Designing a minibinder against a bacterial CBS domain-containing protein

The target is a CBS domain-containing protein from bacteria.

Target sequence: MPITEIANAPVVEVAPYATAEDAVRLMAHHHVGALVVTRENELVGMVTDRDITTAVVAEGRSLATTAVAEIMSPEPAFVRDHSGIMEVIQAMRRSKARRLPVVDEHLHPIAIVAADDLLLYLAKEIAYLGRAFSRGWEVERATKDAPG

Starting binder sequence: GPPNYEGLTPVERAISQAFARFMPSIRRSYRRLRAAPDPGSAEAVADFLEDLVLFARGFLREVAEIRARAAQ

Structure prediction before any mutation:
């Protein structure tokens, strides 16, 4: 199953010359904790709410004057849109990252996949398998409650 | 209440029993995650996610085997 069905799309992008304030506003508006940093559609970095908290806020720096390029993780590890779930898990382990950009065949970022997304997907899959293969239990209960 | 296997074919019962046998492995994997030095690390979370993938694949493989034996 392709990872794009699990990942969050469309990805939220920010320019490297944008401010940390711009990044925070994008994160808040889109309800995301991470952005890809792009220059001319090229993936050049990744920035998280934690990066901003630790590198800007905790250091007493100005959100309005600190550029994303100054605090981003440059040249991030990434996975392809056709990557399988095990491949993505291994990429997270190797890079020590809980979020990875997903790129298309042209290496343009299209989504972000997070460990939490994988956990939610797998939990739902396992729960579905339980319901589907224990249907005798569920069918018997539904029959007792079914309208006559 | 507890699962009721009445009304299931032998195949359906075998599959339901297999699912119930796999559940302890998930609990063990979760306990291992909770016991990790840094449960929030990418490595610890990746280990747990891998165990979940292997659980799902192992269970589905056992289902296929149960069905193949019943068809012979």

Every structure here is modeled, and every statement about binding is a prediction drawn from those models, not a measurement.

The first variant swaps the binder's Gly1 to Ala and Leu54 to Ser, and predicted affinity falls. Ala1, at the tip of the chain, only grazes the target's Glu140, and position 54 in helix 2 makes no steady contact before or after. The contacts do not explain the loss, although serine generally supports a helix less well than leucine. The starting design remains the parent sequence, the best so far and the basis for further swaps.

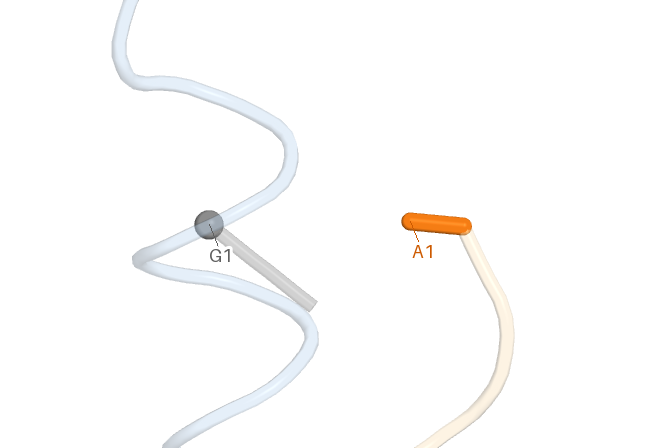
Gly1 to Ala, with the old binder laid onto the new pose and the old side chain in gray, the new in orange and target residues in blue, though none is near enough to draw here. Dashes in these pictures mark polar contacts in a single prediction; the text goes by what most predictions agree on, which may be fewer bonds.

With Asn4 to Ile, Glu6 to Lys and Glu43 to Phe, predicted affinity falls sharply. In the binder's opening loop, Ile4 cannot make the hydrogen bond that Asn4 gave the target's Glu140, though Lys6 now rests against that residue. Phe43 in helix 2 lies against target Arg93 as well as Lys96, but removes a negative charge beside both. Binder Ile26 also loses target Ile126. Any of these changes could contribute.

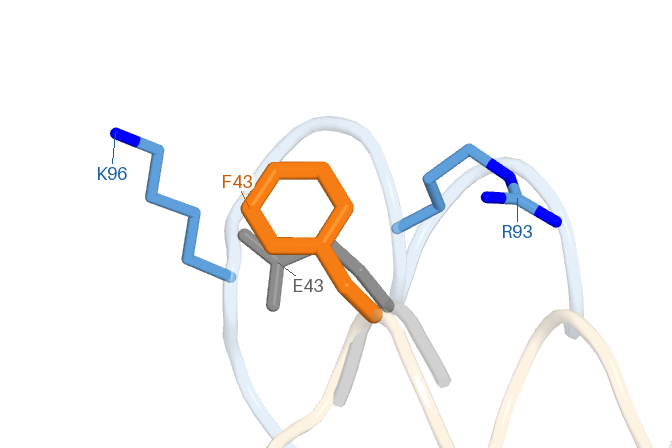
Glu43 to Phe, shown with target Arg93 and Lys96.

Swapping Ile15 to Glu and Ala20 to Glu, both in helix 1, makes predicted affinity rise. Glu15 packs against the target's Phe133 as isoleucine did, and Glu20 brushes target Ser134 and Trp137. Elsewhere, binder Leu8 meets target Arg135, binder Phe19 reaches target Ser134, and the backbones of binder Ser16 and target Phe133 form a hydrogen bond. The gain may come from helix 1 settling better against this segment. Both swaps enter the parent sequence.

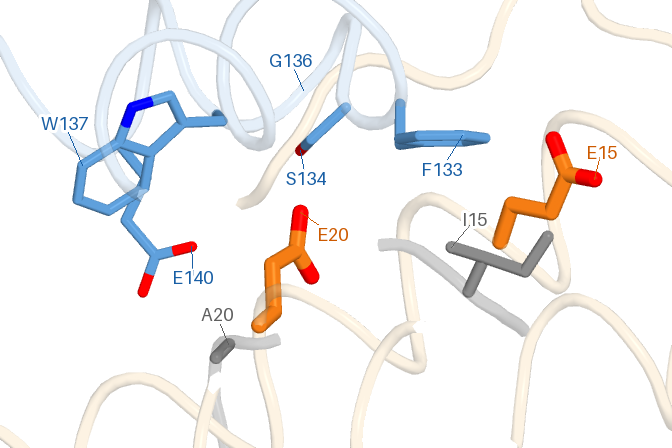
Ile15 to Glu and Ala20 to Glu, with target Phe133, Ser134 and Trp137 among the residues drawn.

The next variant combines Ala42 to Ser, Ala56 to Gly and Arg67 to Phe in helix 2. Predicted affinity falls steeply, and the model cannot place the binder with confidence. In the parent sequence, Ala42 fits against the target's Lys96 and Ala97, while Ala56 and Arg67 only skim target Leu129 and Phe133, respectively. Replacing two alanines with poorer helix formers may weaken the helix, but there are no reliable new contacts to examine.

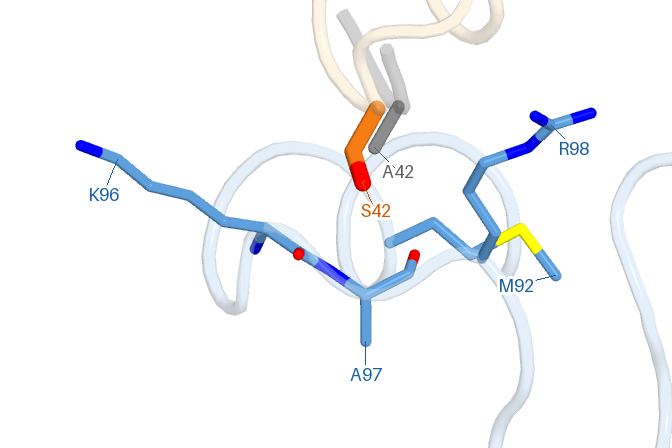
Ala42 to Ser, near target Met92, Lys96, Ala97 and Arg98.

When Ser16, Glu20 and Glu50 are each swapped to Tyr, predicted affinity falls a long way. Tyr16 touches the target's Phe133 without the backbone hydrogen bond, and Tyr20 finds no steady partner. Tyr50 lies against target Met86 and Gln90 but gives up the salt bridge to Arg93. Binder Phe19 also loses target Leu129, Gly130 and Ser134, which suggests that the added bulk displaces helix 1.

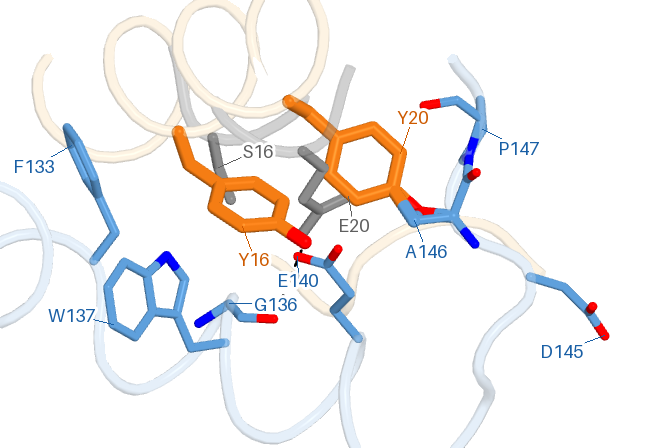
Ser16 to Tyr and Glu20 to Tyr, with target residues including Phe133, Gly136 and Trp137.

Ser16 to Thr, paired with Gly58 to Ala, also brings a large fall in predicted affinity. Thr16 still packs against the target's Ser134 and makes a hydrogen bond to the backbone of Phe133, though no longer backbone to backbone. Position 58 in helix 2 has no steady contact either way. Each swap adds only a methyl group, and the contacts do not account for so large a loss.

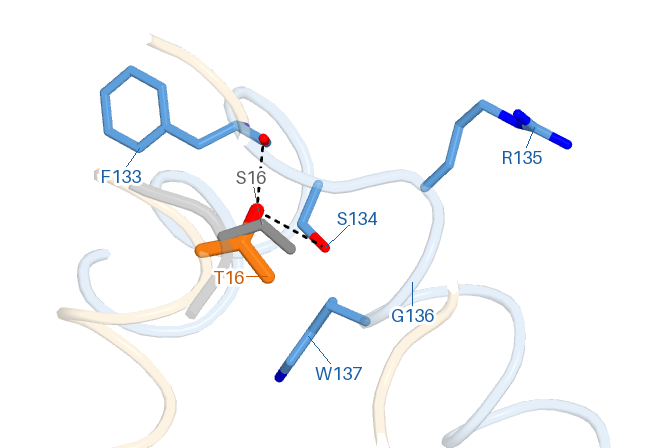
Ser16 to Thr, beside target residues Phe133 through Trp137.

Predicted affinity falls heavily with Ser16 to Met and Glu50 to Val. Met16 loses serine's hold on the target's Phe133 and Ser134 and barely reaches Trp137, while binder Leu8 and Phe19 lose contacts nearby. Val50 packs against target Met86 and Ile89 but cannot pair with Arg93. The recurring disturbance of helix 1 hints that position 16 has little room, though neither swap is tested alone.

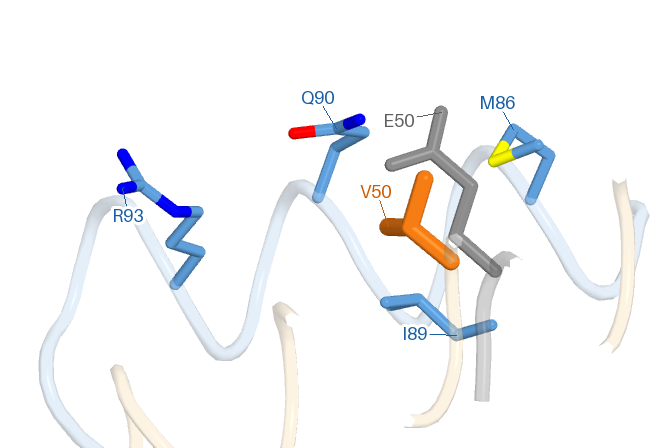
Glu50 to Val, shown with target Met86, Ile89, Gln90 and Arg93.

A variant with Leu8 to Phe and Asp47 to Glu sees predicted affinity fall. The larger loop residue touches the target's Gly136 as well as Arg135. In helix 2, Glu47 keeps its charge but only packs against target Arg93, where aspartate formed a salt bridge. Binder Ser16 and Ala46 also lose backbone hydrogen bonds. Aspartate's shorter reach may suit the arginine better.

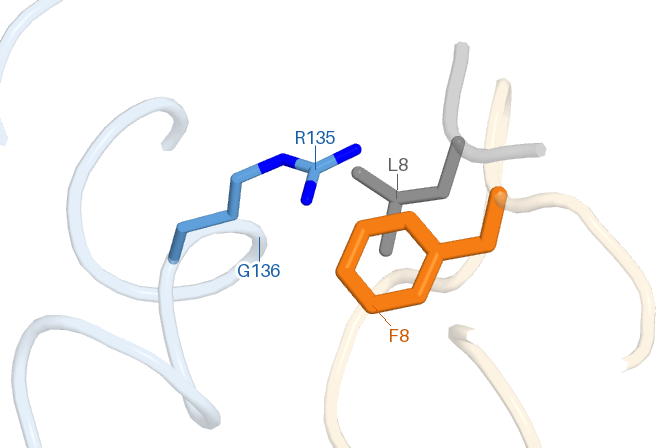
Leu8 to Phe, next to target Arg135 and Gly136.

Ser16 to Ile together with Leu49 to Trp makes predicted affinity fall sharply, leaving no trustworthy model of the complex. In the parent sequence, Leu49 of helix 2 sits among the target's Ile89, Ala115, Leu118, Leu119 and Leu122. Tryptophan is plausibly too large for this hydrophobic pocket. However, every swap tried at Ser16 has accompanied a large loss, so Trp49 cannot take the blame alone.

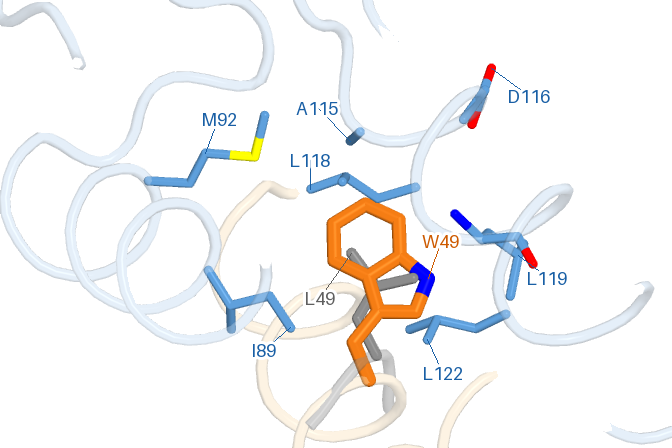
Leu49 to Trp, among target residues including Ile89, Ala115, Leu118, Leu119 and Leu122.

With Pro24 to Arg, Val45 to Ile and Ala56 to Lys, predicted affinity rises. Lys56 reaches what alanine could not, laying its hydrocarbon stem along the target's Leu129 and forming a salt bridge with Glu125. Ile45 packs against target Arg98, which valine only grazed. Arg24 makes no steady contact, but removing a proline may regularize helix 1, where Phe19 gains target Phe133 and Met23 gains Ile126. The gain comes despite the loss of Ser16's backbone hydrogen bond and Leu49's contact with target Leu122. All three swaps join the parent sequence.

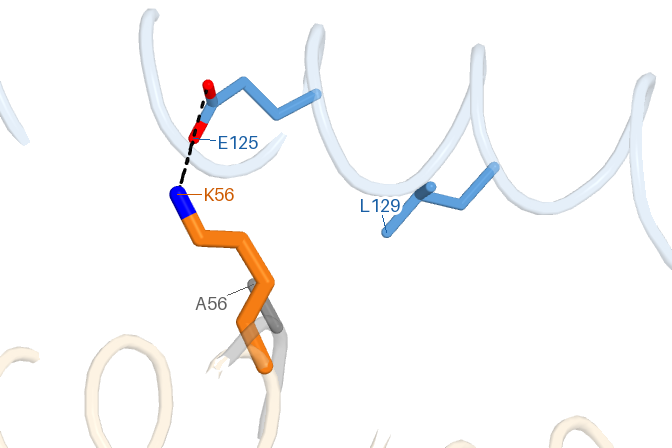
Ala56 to Lys, shown with target Glu125 and Leu129.

Glu12 to Arg, Ala46 to Val and Glu50 to Asp together make predicted affinity fall. Glu12 in helix 1 forms a salt bridge with the target's Arg135, and reversing its charge removes that pairing. Val46 adds a contact with target Met92 but loses a backbone hydrogen bond to Arg93, while Asp50 keeps its polar links to Gln90 and Arg93 but leaves Met86. The charge reversal is a plausible cause, though packing along helix 2 suffers too.

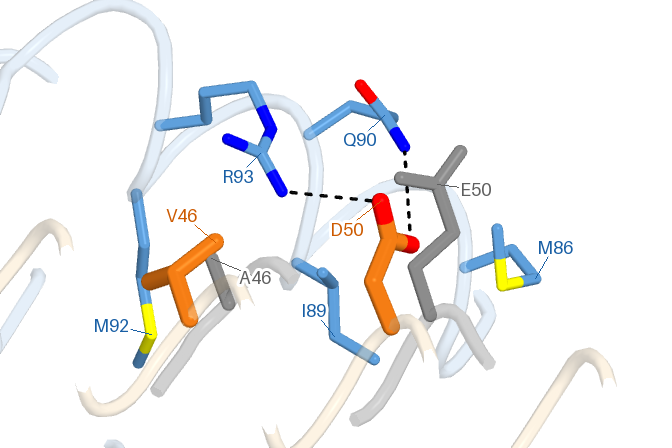
Glu50 to Asp and Ala46 to Val, with target Met86, Ile89, Gln90, Met92 and Arg93.

Returning Glu15 to Ile and Lys56 to Ala, their starting identities, makes predicted affinity fall. Ile15 still packs against the target's Phe133, although binder Phe19 no longer does. Ala56 loses the salt bridge to target Glu125 and scarcely touches Leu129. This supports a role for the lysine without separating it from position 15.

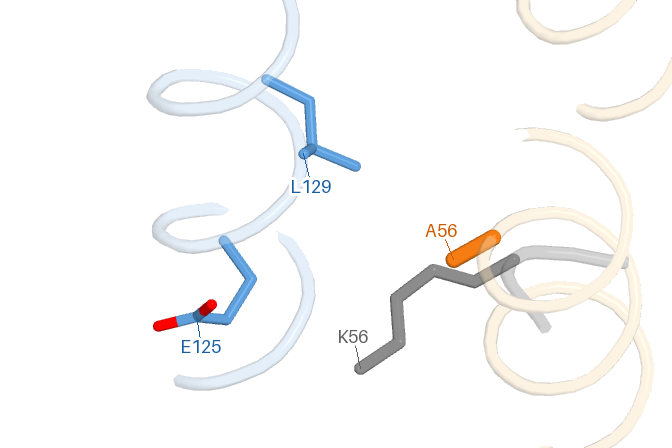
Lys56 to Ala, beside target Glu125 and Leu129.

Predicted affinity also falls with Glu43 to Tyr and Lys56 to Pro. Tyr43 lies against the target's Arg93 and Lys96, as phenylalanine did, again at the cost of a negative charge. Pro56 touches target Ile126 in place of Glu125 and Leu129. Proline lacks the amide hydrogen a helix needs, and a distortion might explain why binder Phe59 loses target Leu129 and Ala46 loses its hydrogen bond.

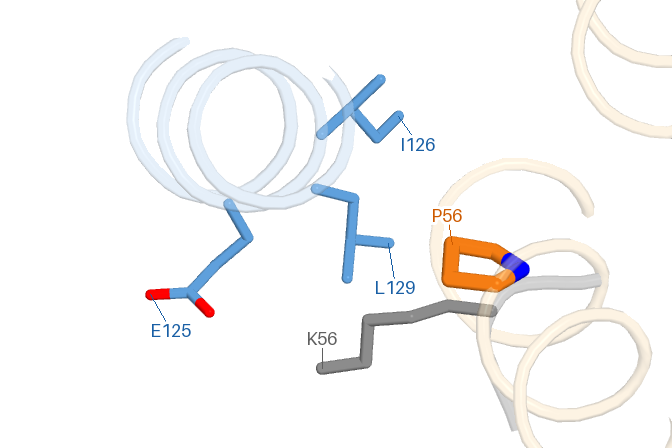
Lys56 to Pro, shown with target Glu125, Ile126 and Leu129.

Glu15 to Arg with Glu50 to Ala leaves predicted affinity essentially unchanged, and the parent sequence is kept. Arg15 packs against the target's Phe133 despite the reversed charge. Ala50 retains target Met86 but loses the links to Gln90 and Arg93, while binder Glu43 moves against that arginine. Unless the swaps offset each other, the Glu50 salt bridge is dispensable, which points toward the other swaps in the earlier losses involving this position.

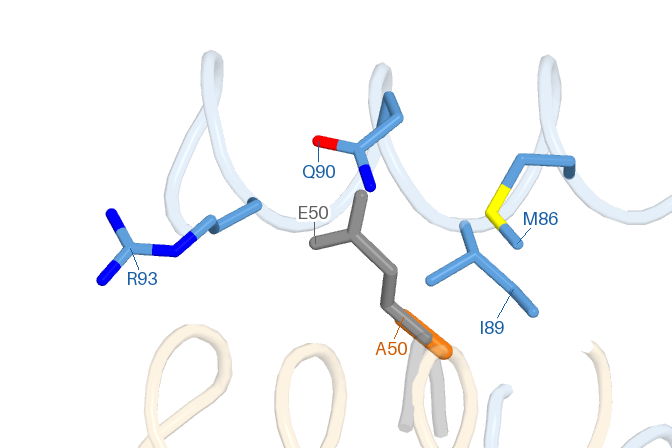
Glu50 to Ala, near target Met86, Ile89, Gln90 and Arg93.

For Ile26 to Pro and Leu54 to Met, predicted affinity falls. Met54 packs against the target's Met86, which leucine only brushed. Pro26, however, gives up target Ile126, and so does Phe22, one turn away in helix 1. Binder Phe55 picks up that contact, but Lys56 loses target Leu129. A proline within the helix probably costs more than the new packing returns.

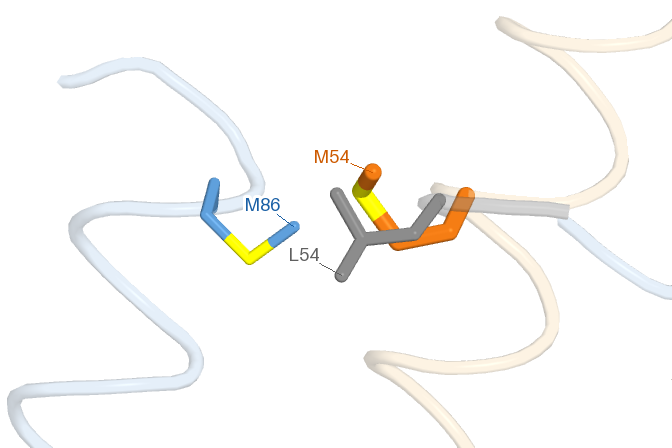
Leu54 to Met, next to target Met86.

Combining Glu12 to Arg with Phe59 to Asp makes predicted affinity fall steeply. Arg12 again forfeits the salt bridge with the target's Arg135 and rests on Gly136 instead. Phe59 in helix 2 covers target Leu129 and Phe133, whereas the short, charged aspartate hardly reaches them and is a poor match for their nonpolar surfaces. Binder Met23 and Lys56 lose hydrophobic contacts as well.

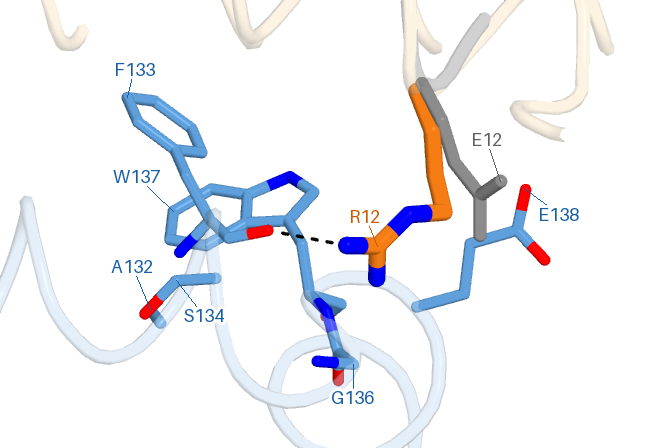
Glu12 to Arg, with the old binder laid onto the new pose and target residues including Ala132, Phe133 and Gly136.

With Arg57 to Asn and Phe59 to Ala, predicted affinity falls. Asn57 loses only a glancing contact with the target's Met86, but Ala59 abandons both Leu129 and Phe133. Binder Leu60 moves onto target Leu129 and Ser16 regains its backbone hydrogen bond, apparently without making up for the missing ring. Both variants that remove Phe59 thus suggest that this patch needs a large hydrophobic partner.

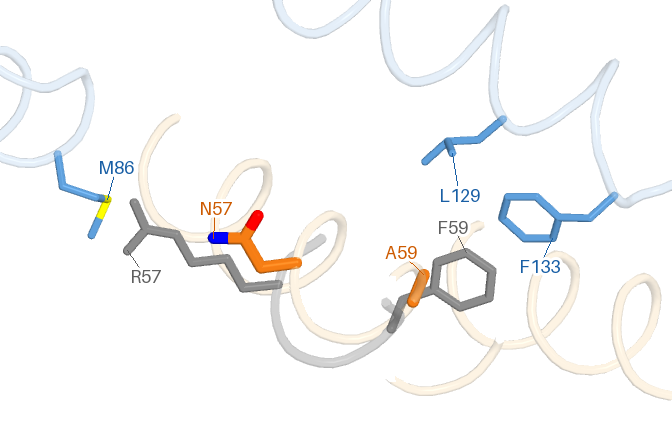
Phe59 to Ala and Arg57 to Asn, with target Met86, Leu129 and Phe133.

Swapping Glu15 to Asp and Lys56 to Arg holds predicted affinity about level, so neither is kept. Asp15 still touches the target's Phe133, and Arg56 preserves the salt bridge to Glu125, though not the packing on Leu129. Binder Ser16 gains hydrogen bonds to the target backbone while Phe19 and Met23 each lose a contact. Either long, positive side chain seems serviceable at position 56.

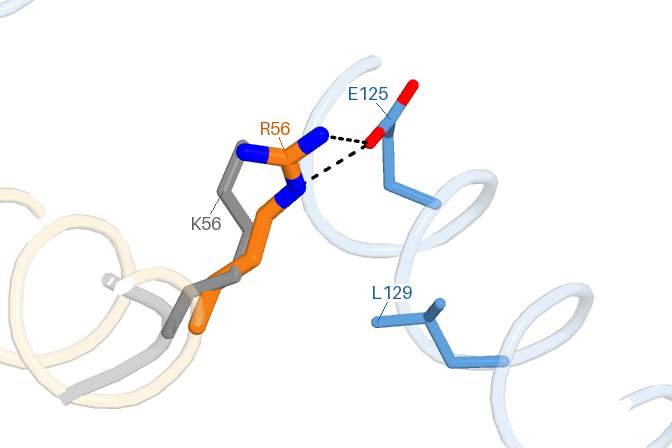
Lys56 to Arg, shown with target Glu125 and Leu129.

The best design overall is the parent sequence carrying Ile15 to Glu, Ala20 to Glu, Pro24 to Arg, Val45 to Ile and Ala56 to Lys. Its predicted affinity is far above that of the start, and its interface is modeled with confidence.

Final binder sequence: GPPNYEGLTPVERAESQAFERFMRSIRRSYRRLRAAPDPGSAEAIADFLEDLVLFKRGFLREVAEIRARAAQ

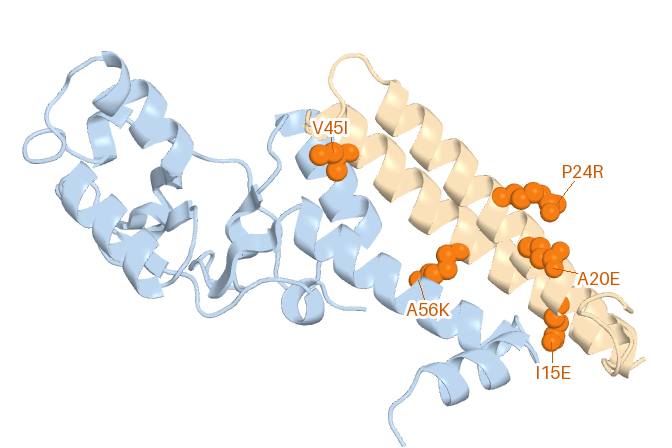
The whole final complex, with the target in pale blue, the binder in pale orange and the side chains that differ from the start as orange spheres.

The predictions favor two unbroken helices that cover the target's hydrophobic surface. In helix 2, Phe48, Leu49, Leu52 and Val53 supply nonpolar packing against the patch that includes target Ile85, Ile89, Leu119 and Leu122. Binder Phe22, Met23 and Ile26 cover target Ile126, and the rings of binder Phe19 and Phe59 cover target Leu129 and Phe133.

Around this core, the predictions favor complementary charges: a long positive residue at binder position 56 for target Glu125, Glu12 for target Arg135, and Asp47 for target Arg93. They also favor keeping Ser16, Ala42 and Ala46 small, and Ile45 against target Arg98. Position 15 appears tolerant of either charge, and position 50 can do without its salt bridge.

Because the swaps come in groups, the cautions are inferences. The predictions argue against enlarging Ser16 or Leu49, putting an aromatic residue at 43, reversing the charge at 12, removing the ring at 59, and placing proline within either helix.